Binder edits against a cytochrome b5 heme-binding domain-containing protein

The target is a cytochrome b5 heme-binding domain-containing protein from leotiomyceta.

Target sequence: MSLIRMMIGVDGGKCYVAIKGKVYDVTGNKAYQPGGSYHVFAGKDASRALGKTSTKPEDVQADWSDLDDKEKGVLEDWVTFFSKRYNIVGVVEGATNLG

Starting minibinder: QKMTLAKAWPAMMLLTDELPDEYQEQLNKKVLRFIEDYKENGGKESPEEILKKFKKLIKKVKKKMKKKQ

In silico complex, binder last:
Amino acid sequence: MSLIRMMIGVDGGKCYVAIKGKVYDVTGNKAYQPGGSYHVFAGKDASRALGKTSTKPEDVQADWSDLDDKEKGVLEDWVTFFSKRYNIVGVVEGATNLG
Amino acid sequence: QKMTLAKAWPAMMLLTDELPDEYQEQLNKKVLRFIEDYKENGGKESPEEILKKFKKLIKKVKKKMKKKQ
Repeated sequence: MSLIRMMIGVDGGKCYVAIKGKVYDVTGNKAYQPGGSYHVFAGKDASRALGKTSTKPEDVQADWSDLDDKEKGVLEDWVTFFSKRYNIVGVVEGATNLG
Repeated sequence: QKMTLAKAWPAMMLLTDELPDEYQEQLNKKVLRFIEDYKENGGKESPEEILKKFKKLIKKVKKKMKKKQ
């Protein structure tokens, strides 16, 4: 169980999303809070899902080893997108999905 | 040059962010529906057409906002 799973935006608390080992603070975006369209990502690693352009719960996971080169490029673009919009509040300890 | 679904998604997110909070979740649901429909239906609408349609929806919402003001 990762530290990030405890930060899902309940009762106005912190809400985090991990991407490629970086933990982003998305608390200010209600879409990630309970009931929001992107809550599926809250407290989880969205790397595979973002690379696959998928919102399926089964794709919300850290393991992106099966992405092709095009999908890896998409994931890199999402890292850039999140980095411009949200503060990075940490890194996932023991992350094996950094590259 | 070619718009992809992967590029259309963040573009729609940015457009949604321009609206007041009360309108954002309904637009977020539309974004996800467009993504799901594209992947399930073999892309009957191109990502370019999806983004254009979403931009038109944004304009309609903005007009409704002004009429309520």

All structures and outcomes here are predictions from a structural model, unverified by experiment.

1. Q: Relative to the starting design, is K29→Q predicted to bind more tightly or more loosely? A: Neither, so the start remains the running best. In the binder's second helix, K29 only grazes target S37. Q29 makes a backbone hydrogen bond to it, with no evident benefit.

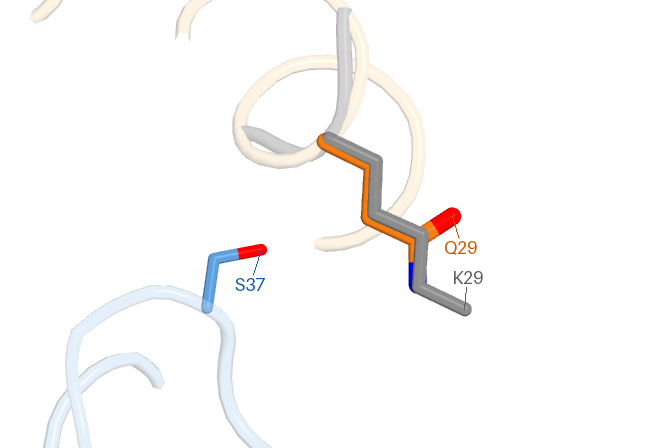
K29→Q beside target S37, with the old side chain gray, the new one orange and target residues blue. Dashes in these pictures mark polar contacts in a single prediction; a bond that most other predictions lack is treated as absent in the text.

2. Q: Weaker or stronger in prediction: the binder with D17→E + V31→A? A: Stronger, and this becomes the running best. On the first helix, the longer E17 keeps the salt bridge to target R85 and adds a hydrogen bond to target N29. A31 gives up a faint contact with target Y38. Elsewhere, binder L14 and N28 gain packing on target R85 and Y38, respectively. Glutamate's reach may help, but neither edit is tested alone.

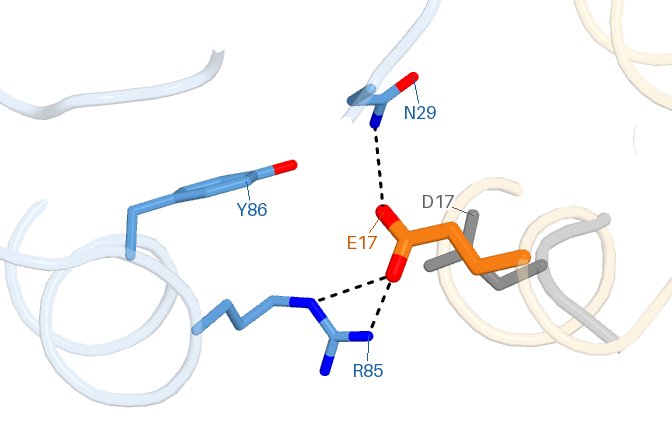
D17→E with target N29, R85 and Y86.

3. Q: Is L5→M + K39→T expected to keep, gain or lose binding? A: Likely to lose a great deal. Both positions face target T53. M5 loosens the packing that L5 provides, while T39 replaces lysine's hydrogen bond to the T53 backbone with simple packing. Binder W9, N28 and L32 also lose contacts, suggesting a wider disturbance.

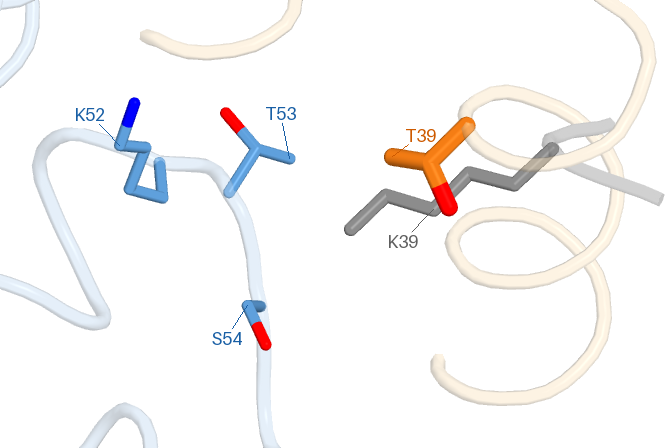
K39→T with target K52, T53 and S54.

4. Q: If we introduce Q1→S + L5→I, should we expect the binder to improve? A: Yes, improvement is expected, and both edits carry forward. Position 1 has no steady target contact either way, I5 touches target T53 less than L5 does, and binder L14 slips off target R85. The contacts do not explain the gain.

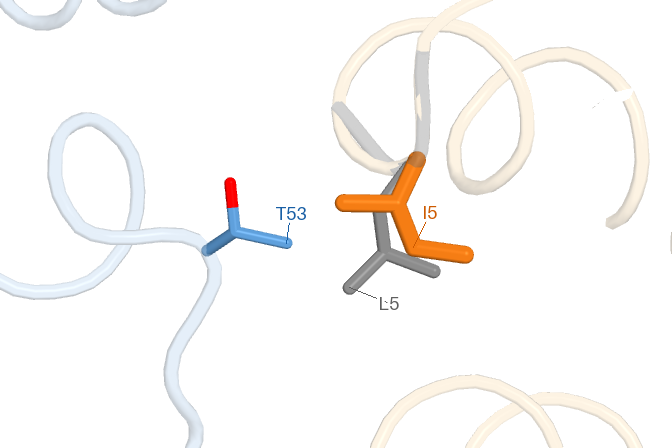
L5→I beside target T53.

5. Q: Is W9→L + I35→Q worth making? A: Probably not; binding is predicted to fall sharply, and the complex cannot be modelled with confidence. Binder W9 hydrogen-bonds to target Y38 and packs against Y38, F41, L50, T53, T55 and W78, whereas binder I35 just brushes target T53. Leucine lacks both the broad ring and its hydrogen-bond donor, so losing tryptophan is the likelier cause.

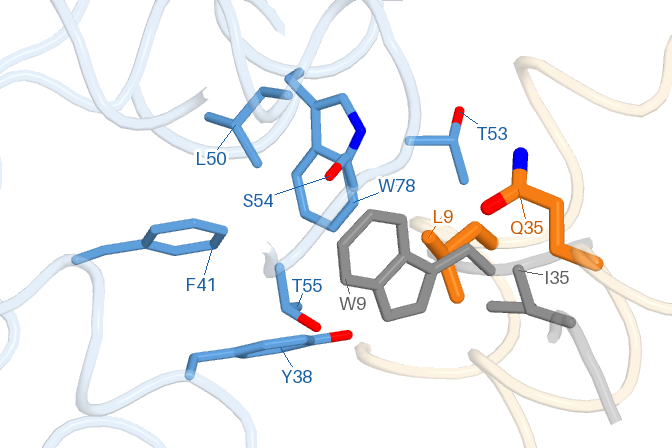
W9→L + I35→Q with target Y38, F41, L50, T53, S54, T55 and W78.

6. Q: Relative to the running best, is P10→L predicted to be a tighter or a looser binder? A: Looser. On the first helix, proline and leucine both rest against target W78 and F81. The partners are unchanged, so the reason is unclear, though branched leucine may fit these rings less well.

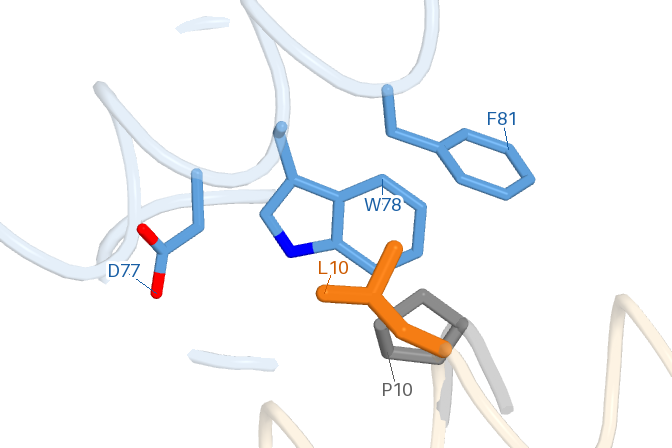
P10→L with target D77, W78 and F81.

7. Q: Is the binder with E25→R + L32→A predicted to be weaker or stronger? A: Much weaker. On the second helix, E25 packs against target G36 and S37 and hydrogen-bonds to the serine's side chain and backbone. Arginine, a donor rather than an acceptor, bonds only to the backbone of target G35. Small A32 retains little of leucine's packing on target S37, Y38 and T55. New hydrogen bonds from binder E36 to target T55 apparently cannot compensate.

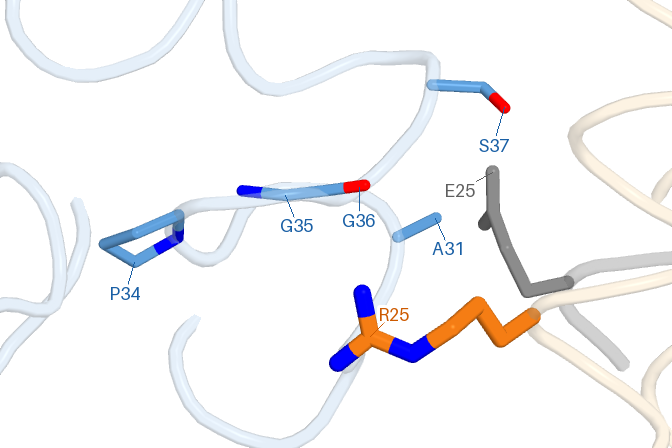
E25→R with target A31, P34, G35, G36 and S37.

8. Q: Would D21→N + N28→R be expected to keep, gain or lose binding? A: A large loss is likely. Both sit on the second helix. Neutral N21 forfeits the salt bridge to target K30. R28 extends asparagine's contact with target Y38 to target A31 and S37, but binder W9 loses target F41 and L50. The missing charge pair and arginine's bulk are both plausible causes.

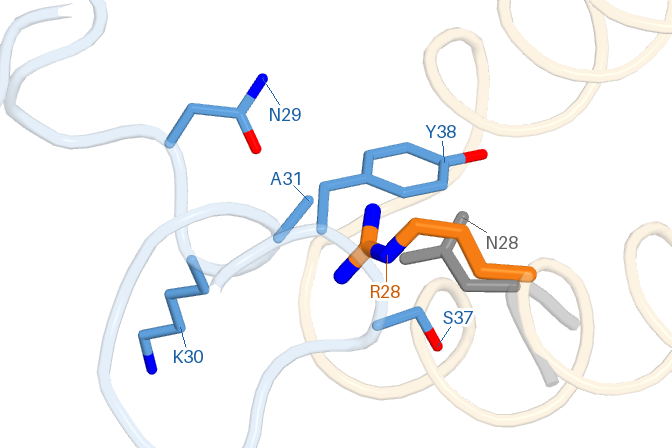
N28→R with target N29, K30, A31, S37 and Y38.

9. Q: Should we expect improvement from I5→V + Q24→N? A: No, expect a steep decline. Both side chains shorten at the interface's edge: position 5 still skims target T53, and position 24 trades a light touch on target N29 for one on target A31. Binder M13 shifts from target F81 toward target Y32. That could matter, but the contacts hardly account for so large a drop.

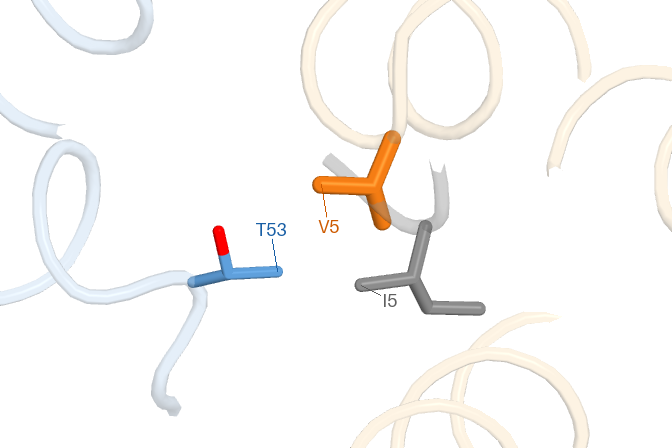
I5→V beside target T53.

10. Q: How about E25→D + I35→V: is it worthwhile? A: Probably not; binding is predicted to fall. D25 keeps the charge but loses every steady contact, including both hydrogen bonds to target S37. V35, like isoleucine, scarcely meets target T53. Although binder K29 and K39 gain hydrogen bonds, aspartate seems too short to do glutamate's job.

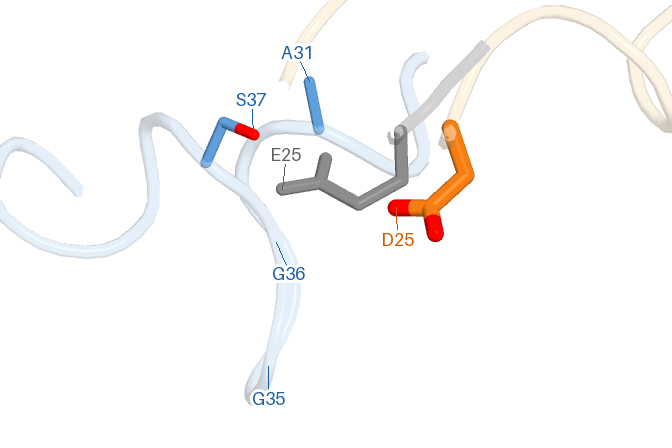
E25→D with target A31, G35, G36 and S37.

11. Q: Does A6→L + L32→Y give a tighter or a looser modelled binder than the running best? A: Far looser, with no reliable placement on the target. Binder A6 sits against target V74, and binder L32 against target S37, Y38 and T55. Both replacements are larger, so crowding is plausible at either site, but there is no trustworthy structure to confirm it.

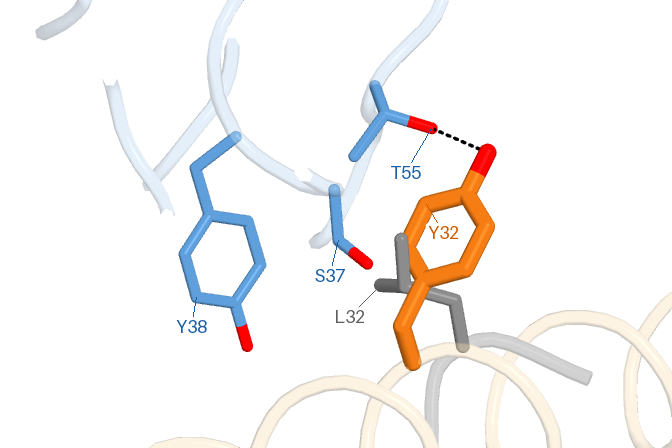
L32→Y with target S37, Y38 and T55.

12. Q: Weaker or stronger, as modelled: the binder with P10→F + L14→Y? A: Weaker. F10 adds target D77 to proline's contacts with W78 and F81, and Y14 adds target R85 to leucine's contact with F81. Binder W9 meanwhile loses target F41 and L50. Two rigid rings on one face of the first helix may fit awkwardly, despite touching more residues.

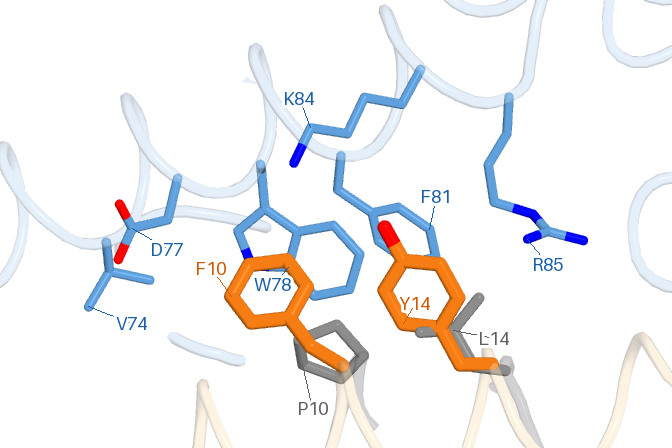
P10→F + L14→Y with target V74, D77, W78, F81, K84 and R85.

13. Q: Is I35→L + K39→Y likely to keep, gain or lose binding? A: Likely to lose it. Position 35 stays in marginal contact with target T53, and Y39 packs on that residue instead of hydrogen-bonding to its backbone. Binder N28 and L32 lose target Y38 and T55, respectively, hinting that the second helix sits less snugly.

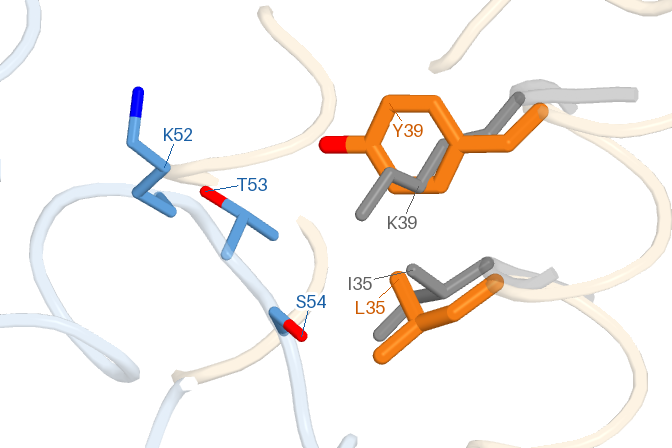
I35→L + K39→Y with target K52, T53 and S54.

14. Q: If we introduce P10→M, should we expect the binder to improve? A: Yes, a gain is expected, making this the running best. M10 keeps target W78 and F81 and reaches D77. Binder L14 regains target R85, though binder W9 loses target F41 and L50. Phenylalanine reaches the same residues in a losing pair, and leucine does worse than proline, so methionine's flexible, unbranched shape may be what suits this surface.

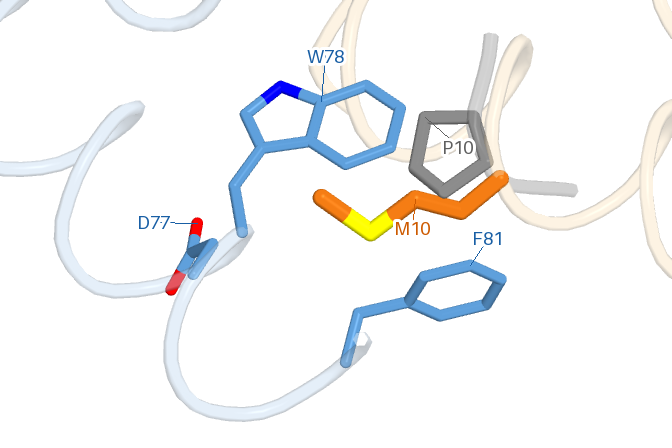
P10→M with target D77, W78 and F81.

15. Q: Is it worth trying E17→D + K39→Q? A: Not for binding; no change is expected, and the running best stands. D17 keeps the salt bridge to target R85 but loses the hydrogen bond to target N29. Q39 preserves lysine's bond to the target's T53 backbone. This casts doubt on crediting the second candidate's gain to E17 alone.

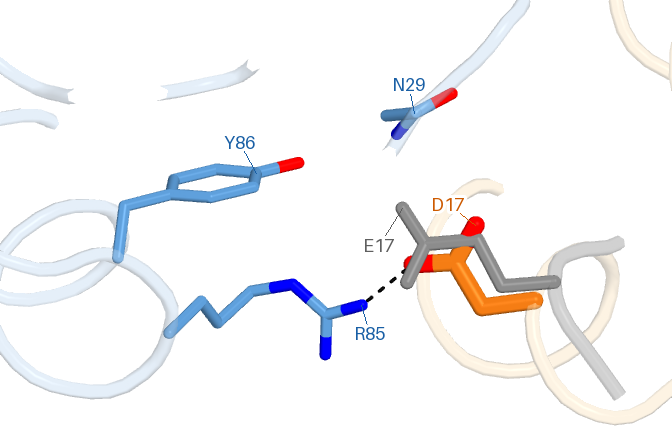
E17→D with target N29, R85 and Y86.

16. Q: Relative to the running best, is K7→H + L14→Y predicted to bind more tightly or more loosely? A: Neither, so it is not adopted. On the first helix, H7 turns lysine's glancing contact with target D77 into packing and a hydrogen bond. Y14 keeps target R85 but leaves F81, while binder W9 recovers target F41 and L50. Gains and losses may cancel.

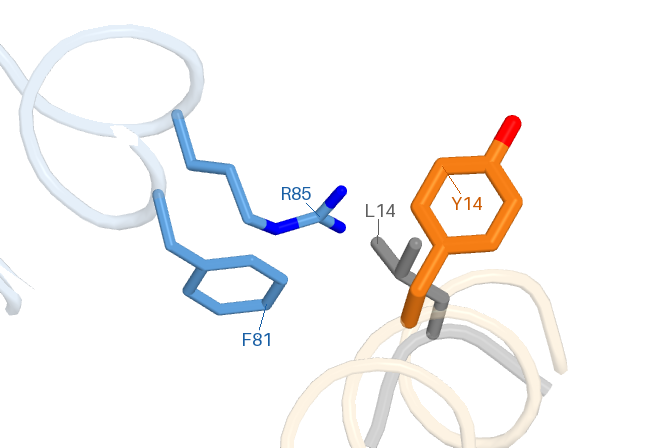
L14→Y with target F81 and R85.

17. Q: Weaker or stronger in prediction: the binder with E17→Y + K39→L? A: Neither, and the running best is unchanged. Y17 gives up the salt bridge to target R85 and the hydrogen bond to target N29, instead packing on N29 and bonding to the backbone of target G28. L39 cannot hydrogen-bond through its side chain and only brushes target T53. The original polar contacts thus appear replaceable, at least in this combination.

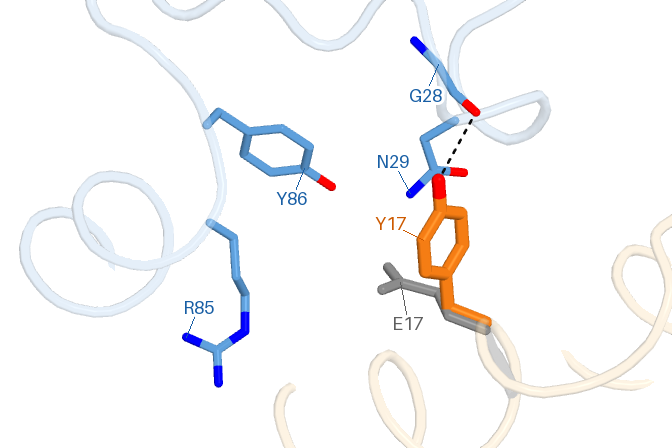
E17→Y with target G28, N29, R85 and Y86.

The overall best is candidate 14, carrying Q1→S + L5→I + P10→M + D17→E + V31→A. It is predicted to bind far better than the start, with a confidently modelled interface.

Final sequence: SKMTIAKAWMAMMLLTEELPDEYQEQLNKKALRFIEDYKENGGKESPEEILKKFKKLIKKVKKKMKKKQ

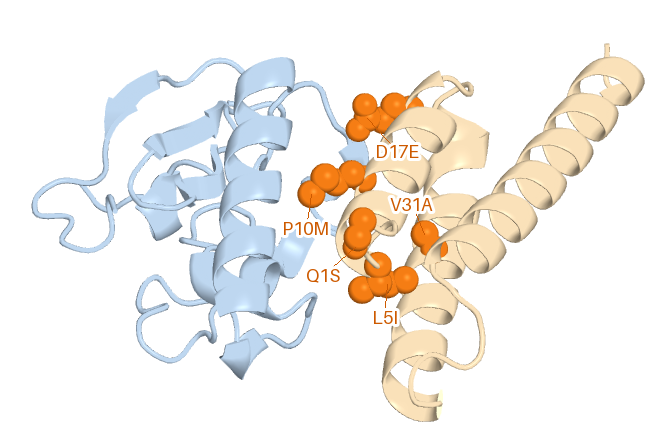
The final complex, with the target pale blue, the binder pale orange and side chains that differ from the start as orange spheres.

The predictions favor a hydrophobic first helix against the target's aromatic Y38, W78 and F81: tryptophan at binder position 9, flexible methionine at 10, and the original M13 and L14 alongside. On the second helix, they favor an acid at 21 for target K30, glutamate's reach at 25 for target S37, and leucine at 32 against target Y38 and T55. Binder positions 17, 29 and 39 look more tolerant, although threonine and tyrosine at 39 appear in losing pairs.

The predictions argue against leucine at binder position 10 and, less certainly because the edits come in pairs, against shrinking W9, shortening or reversing the charge of E25, neutralizing D21, enlarging A6 or N28, and resizing L32. Isoleucine at 5 is worth keeping, though its contacts do not reveal why. On this target, shape and reach appear to matter more than simply adding contacts.